The starting design was an 87-residue helical minibinder that rested its second and third helices against a bacterial isochorismatase-like domain-containing protein.

Target sequence: MARKLRIPSRYYRSLPIDQTGYETEMLELDADRTAFVGMHCWNIGMPDGPEIDVNYCVGMGFPQALAEAARIVNEKIRPAMDAARAANVLVAHVESATIAAKHPEAQQYLDPPPLPSAMPPRAEVVPGYRASIVARSHGLNYATQSPYARMDRAEVVMPLPGEPFVYETTQFGRALRFHGIENLIYSGFATDMCILRAPGGVEPMAPYGYRIFLMRDATVGVELPDTFDERIATRWGIAYFEAHYGNTITCEDFINACEEIR

Starting binder: GPLADLAIEELTEFLEKPKDPAAHTIIARLLRRFINNVEEALESDDPEANIDAALAVLIENLQFAHDNLFTNEDDKALLQRVIDAIQ

Modelled complex:
């Protein structure tokens, strides 16, 4: 008989507009068709990673925001992964291409090489402008000299053998099809950026028709000193997800659901 | 059915001794999916056709694992023999 994860969830009722509000719903997910996803869980500011450098990357160089991300990895994401593993629920990992290049296991599930393109690359409409914005917002020589050039996936949430480790949208799709997955539960970073938009994130995966969920207490956005206390970026990312993509859950409720079927 | 049960037993015994770090986890999941698909097929309107479909999916996924997920050549050769036997 199919094993069911029974998870209390929250969604936002957006219509009719004069009766909006949060509602609750009990999810019933086929455990053998569900993946818990740890996305962009980086080791900056952790014992196994580079030190924080305040001269690089807006919000990600802010010590309190990085400390919160590390807390979430240790106190939410890793325990959720352990619970999923003990219940034989697939754990999958999504990273950047730069991090994936350091790990041979991330080269699985890739599409066949594409045919060469006949189209030349386009020149920048305003040459050098994008680079000037990146230098101002991310730091001088960010790609080569920042902690982000030296960072890795946090060791505490590294894949176990057989868990997918991917960095491209179609690569993730191949891994999910191979494992027969229909339901995706996202955790990780950043709520307002890569969770939504990076390869393998919510927006790239949504057109394929997965049921997509977010563990809302296992994520934090790119917060600045002026936004951190109110979690403005985090709250926006959660609200945007709930308005457009699916329900959210908590870590505790997910762990309890896993414990009931183990 | 009998063929599904035999294939499951052979795959289970085959993988108790894998050298690829991921082989046990991957094949255990494929076996679980196959067993579930066969159980659903036995309850369906066309059990024979749906068992054949479940077996085709298993063969496809074993072939994918052989080509893309296993790295130890002895394990790949043994997996290929299992694939050939269940076709």
């Amino acid at each position: 008989m199919a094993r069911k994860l029974r998870i209390p969830s929250r969604y936002y009722r957006s219509l009719p507009i004069d009766q909006t509000g949060y509602e609750t719903e009990m999810l019933e997910l086929d455990a053998d068709r569900t993946a818990f996803v740890g996305m962009h869980c980086w080791n900056i500011g952790m014992p196994d990673g580079p030190e924080i450098d305040v001269n690089y990357c807006v919000g990600m160089g802010f010590p309190q925001a990085l400390a919160e991300a590390a807390r979430i990895v240790n106190e939410k994401i890793r325990p959720a992964m352990d619970a999923a593993r003990a219940a034989n629920v697939l754990v999958a990992h999504v990273e950047s291409a730069t991090i994936a290049a350091k790990h041979p296991e991330a080269q699985q599930y890739l599409d066949p090489p594409p045919l060469p393109s006949a189209m030349p690359p386009r020149a920048e409409v305003v040459p050098g402008y994008r680079a000037s914005i990146v230098a101002r917002s991310h730091g001088l020589n960010y790609a080569t000299q920042s902690p982000y050039a030296r960072m890795d996936r946090a060791e505490v949430v590294m894949p176990l053998p057989g868990e997918p480790f991917v960095y491209e949208t179609t690569q993730f799709g191949r891994a999910l099809r191979f494992h027969g997955i229909e339901n995706l539960i996202y955790s990780g970073f950043a709520t307002d950026m890569c969770i939504l938009r990076a390869p393998g994130g919510v927006e790239p995966m949504a057109p394929y028709g997965y049921r997509i969920f977010l563990m809302r207490d296992a994520t934090v956005g790119v917060e600045l000193p002026d936004t951190f206390d109110e979690r403005i970026a985090t709250r926006w990312g959660i609200a945007y997800f709930e308005a457009h993509y699916g329900n959210t859950i908590t870590c505790e409720d997910f762990i309890n659901a896993c414990e009931e079927i183990r | 059915g009998p063929l599904a049960d035999l294939a499951i037993e052979e795959l289970t015994e085959f993988l108790e001794k894998p050298k690829d770090p991921a082989a046990h986890t991957i094949i255990a999941r494929l076996l679980r999916r196959f067993i579930n698909n066969v159980e659903e097929a036995l309850e369906s309107d066309d059990p024979e056709a749906n068992i054949d479909a479940a077996l085709a999916v298993l063969i496809e996924n074993l072939q994918f694992a052989h080509d893309n997920l296993f790295t130890n050549e002895d394990d790949k050769a043994l997996l290929q023999r299992v694939i050939d036997a269940i076709q």

All structures and effects described here were computed from predicted complexes and their interfaces, and none was measured.

Binder residues I26, L30, N61, F64, A65 and L69 gathered around the target's F178. Helix 2 also ran from the target's P161/G162 loop to its charged D32/R33 loop. Both chains have an R33, and mutations always refer to the binder.

The first candidate, R33W/A65Y, changed an arginine that hydrogen-bonded to the backbone of target F178 and an alanine that lay against the same residue. It came out far behind the start in the prediction. No reliable binding pose emerged, possibly because two bulky rings could not fit around F178.

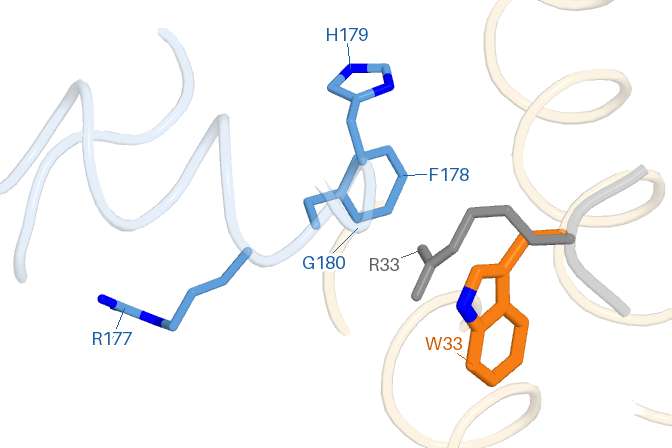
R33W laid onto the earlier pose near target R177, F178, H179 and G180, with the old side chain gray, the new one orange and the target blue. Here and below, any dashes link polar atoms that lie close in one sampled model; the text goes by what most predictions agree on, which may be fewer bonds.

E39R/F64Y altered a glutamate that grazed target M1 and a phenylalanine nestled against target Y109, R174 and F178. The pair was predicted to strengthen binding and became the best design so far. Y64 kept the same neighbors, while R39 had no lasting contact. Tyrosine may suit this partly polar patch, but the contacts did not explain the gain or show which mutation supplied it.

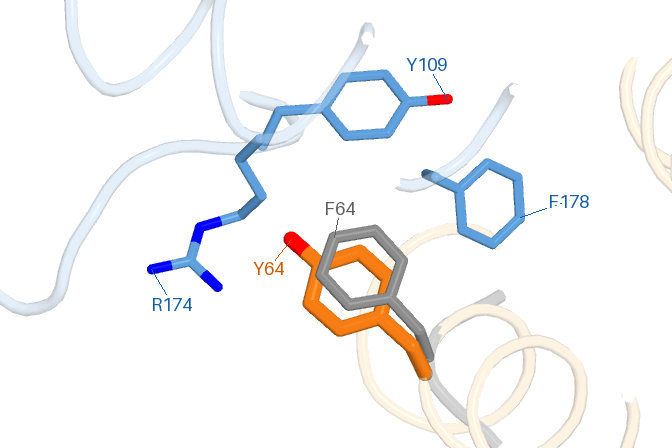
F64Y beside target Y109, R174 and F178.

Next, L30G/R32Q replaced a leucine touching target F178 and an arginine salt-bridged to target D32. Predicted binding was much weaker than for the best design so far. G30 no longer reached the target, and Q32 only brushed D32. Lost hydrophobic contact, lost charge pairing and glycine's tendency to loosen helices could each have contributed.

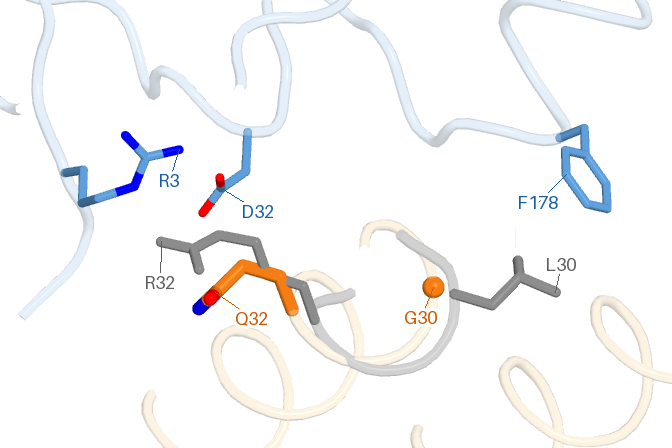
L30G and R32Q with target R3, D32 and F178.

In T25S/R33D, both original residues hydrogen-bonded to the target backbone, T25 at P161 and R33 at R177 and F178. This candidate fell far behind in the prediction. It could not be placed reliably on the target. One plausible reason is that aspartate's short, negative side chain cannot donate hydrogen bonds to backbone carbonyls.

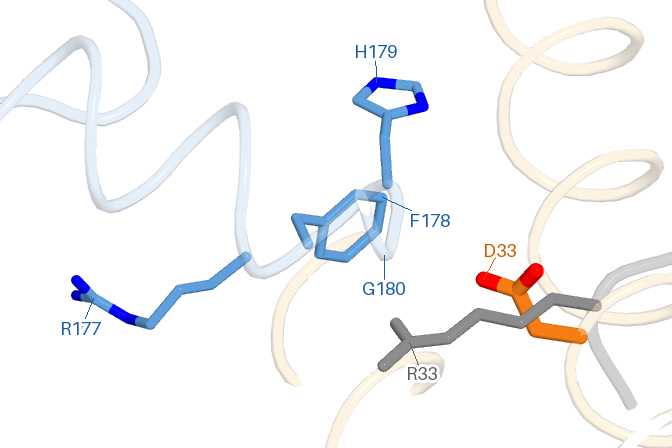
R33D with target R177, F178, H179 and G180.

N37D/R81K changed an asparagine in light contact with target R33 and a helix 4 arginine with no regular target partner. The mutations were predicted to be harmless but offered no advantage, so they were not kept. D37 formed a salt bridge with target R33, and K81 stayed out of contact. The new ion pair may only have repaid the cost of shedding water.

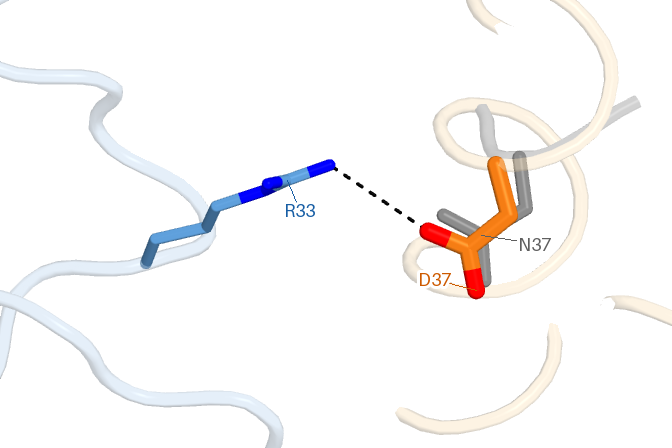
N37D beside target R33.

A22L/N36Q enlarged an alanine resting on target P161 and an asparagine hydrogen-bonded to target D32. Together they were predicted to be very harmful. L22 still met P161, but binder T25 lost its hydrogen bond there, and Q36 traded D32 for a glancing contact with target A2. The shorter originals probably matched the spacing of these loops better.

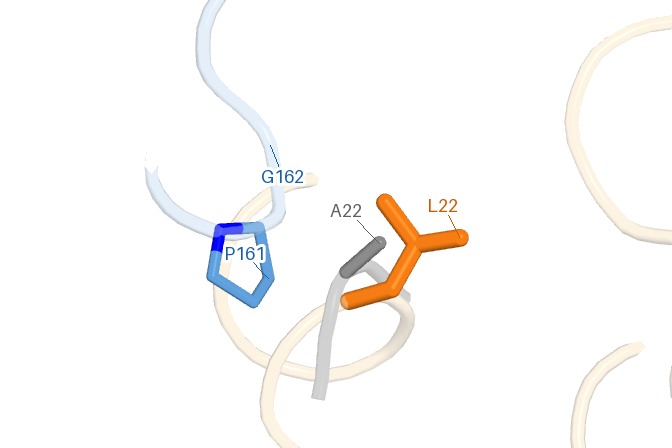
A22L near target P161 and G162.

R29L/Y64I replaced an arginine that touched target L90 and hydrogen-bonded to H179, along with the tyrosine lying against target Y109, R174 and F178. The prediction put it well behind the best design so far, by a large margin. No dependable pose was found. Aliphatic side chains supply neither a hydrogen bond nor a flat ring, and either loss might have mattered.

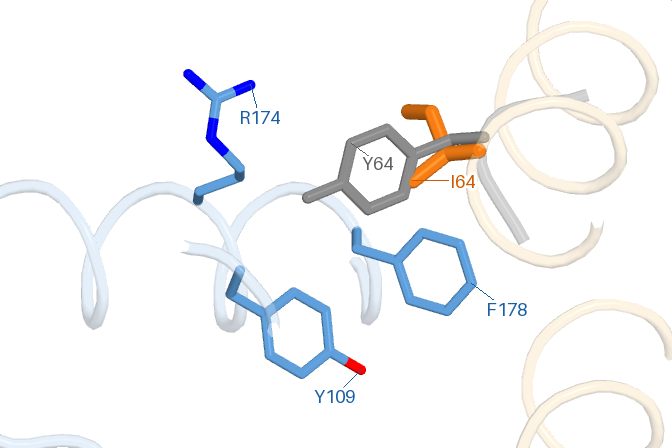
Y64I laid onto the earlier pose beside target Y109, R174 and F178.

The single mutation L69F changed a leucine that contacted target Q108, Y109 and F178 and hydrogen-bonded to Q108 through its backbone. It was predicted to weaken binding greatly. F69 kept those neighbors but lost the hydrogen bond. Binder Y64 also parted from target R174, A65 parted from F178, and T25 lost its bond to P161, suggesting that the larger ring pushed the interface out of register.

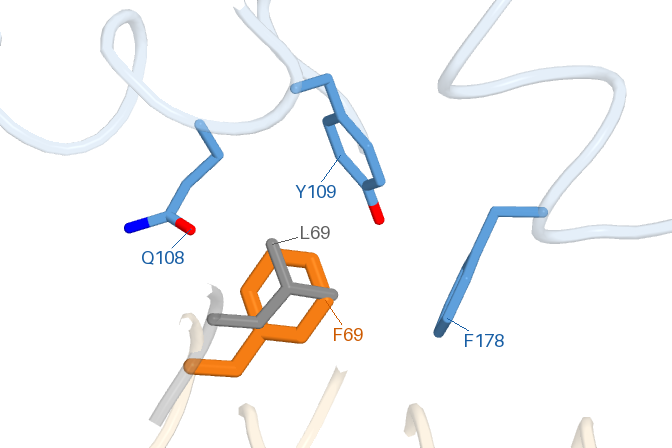
L69F among target Q108, Y109 and F178.

R39E/N68K restored glutamate where arginine had no persistent contact, and replaced an asparagine that skimmed target Q108. This candidate came out ahead in the prediction and was carried forward. E39 hydrogen-bonded to the backbone of target M1, while K68 remained marginal. Binder Y64 now touched and hydrogen-bonded to target D111, and R29 regained a bond to the backbone of target H179. The binder may have seated better overall, though neither mutation could be credited alone.

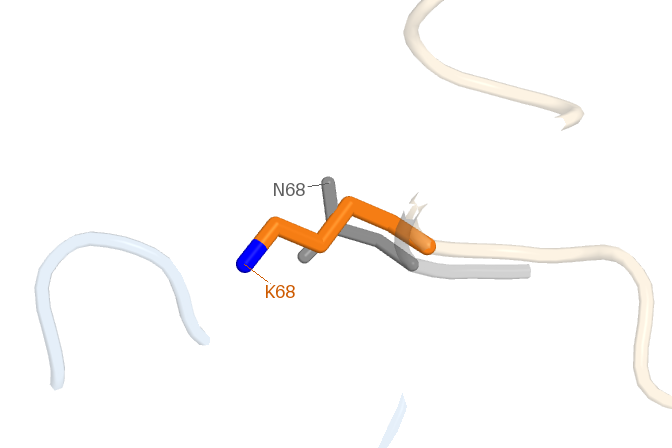
N68K, with no target residue close enough to be drawn.

L42E put a charge in place of a helix 2 leucine that did not engage the target. It was predicted to be helpful, giving a new best design so far. E42 made no lasting contact either, so direct interactions did not explain the result. A better-solvated surface or longer-range electrostatics might have been responsible.

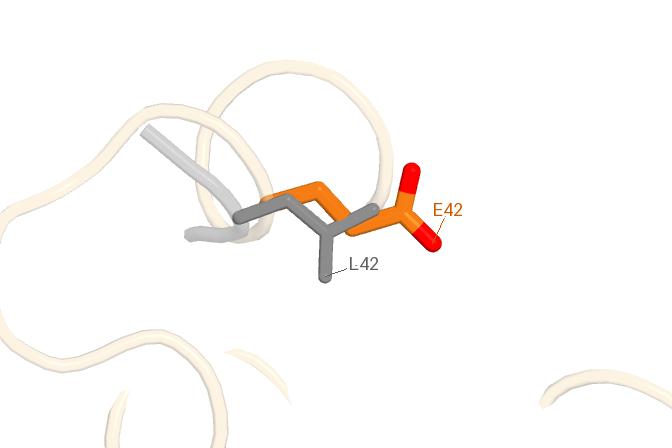
L42E, with no target residue near enough to show.

E39Y exchanged the glutamate bonded to the backbone of target M1 for a tyrosine. Predicted binding was essentially unchanged, and E39 stayed. The ring leaned on M1 instead, so one modest contact seemed to substitute for another.

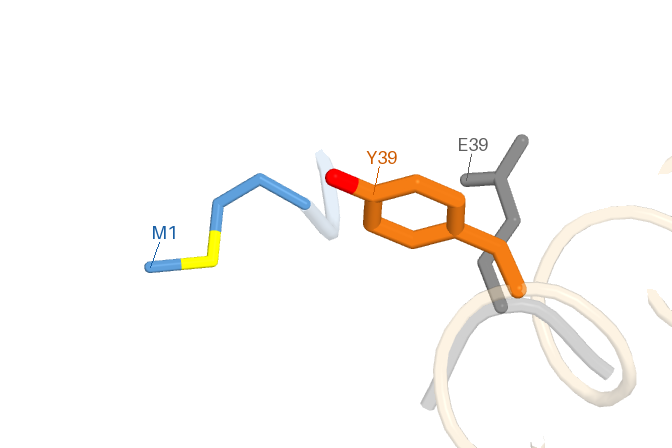
E39Y next to target M1.

Y64K removed the ring that contacted target Y109, D111, R174 and F178, along with its hydrogen bond to D111. The candidate dropped far behind in the prediction. K64 retained only the F178 contact, and binder E39 lost its bond to target M1. A flexible lysine probably could not cover the ring's footprint, and its charge may have been unwelcome near R174.

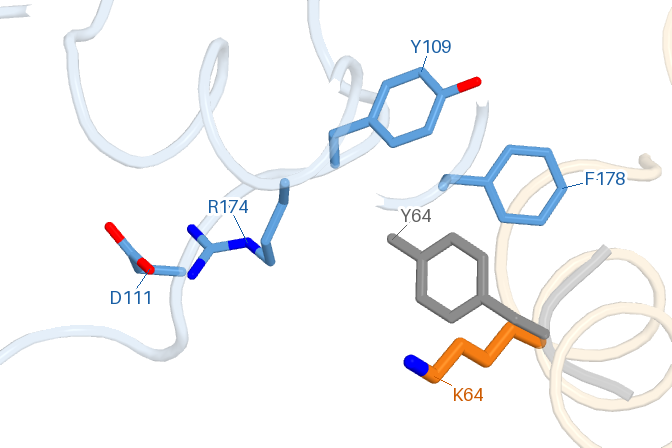
Y64K with target Y109, D111, R174 and F178.

P18V/R33N changed a loop proline without a target partner and the arginine that lay along target H179 and G180, bonding to the backbone of F178 and H179. It came out about level in the prediction and was not adopted. V18 remained out of contact, while N33 kept a bond to the H179 backbone. A smaller hydrogen-bond donor therefore appeared sufficient here, even without a positive charge.

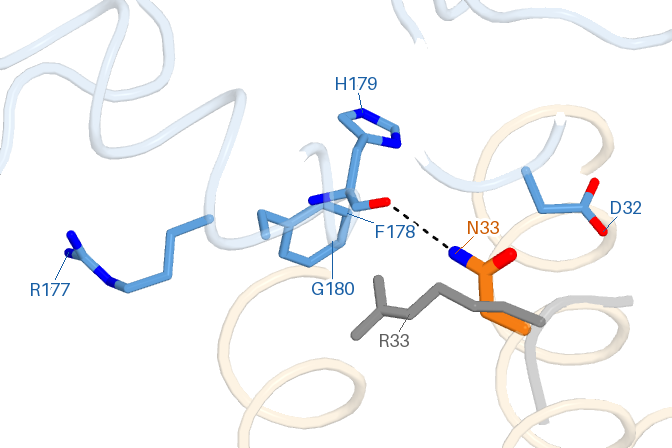
R33N near target D32, R177, F178, H179 and G180.

E43D shortened a helix 2 glutamate that had no sustained target contact. The change was predicted to be neutral, and E43 was retained. D43 also found no partner, as seemed reasonable for a charge-preserving swap outside the contact surface.

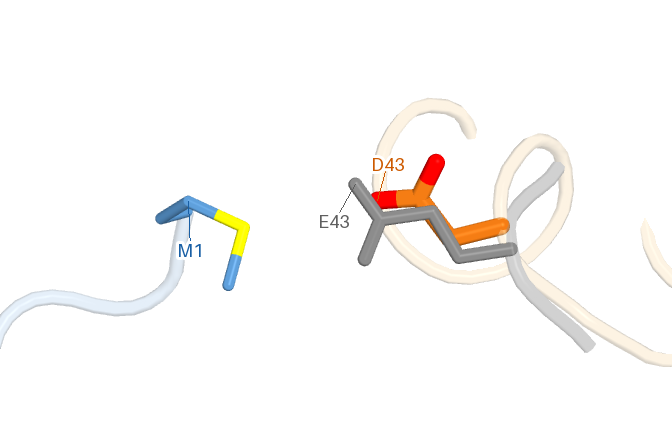
E43D with target M1.

The best design overall carried L42E/F64Y/N68K, with position 39 back at glutamate, and came out far ahead of the start in the prediction.

Final binder: GPLADLAIEELTEFLEKPKDPAAHTIIARLLRRFINNVEEAEESDDPEANIDAALAVLIENLQYAHDKLFTNEDDKALLQRVIDAIQ

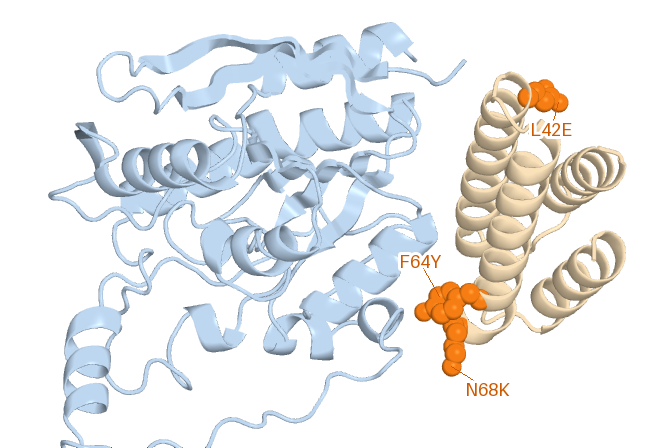
The final complex, with the target pale blue, the binder pale orange and the side chains of L42E/F64Y/N68K as orange spheres.

The predictions favored a binder that enclosed target F178 with I26, L30, N61, Y64, A65 and L69. The clearest preferences were leucine over phenylalanine at 69 and an aromatic ring at 64, where tyrosine could also reach target D111. Around that core, the best design placed hydrogen-bond donors at binder positions 25, 29, 33 and 36, facing the target's P161 backbone, F178/H179 segment and D32, and kept R32 beside D32. Those positions were tested only in paired mutations, so their individual needs were less certain, though either arginine or asparagine served at 33.

The periphery was more forgiving, with glutamate favored over leucine at 42 and no evident reward for an extra salt bridge at 37. The changes to avoid, by these predictions, were added bulk around target F178 or P161, loss of the ring at 64, and combinations that stripped helix 2 of its hydrophobic contact or hydrogen-bond donors.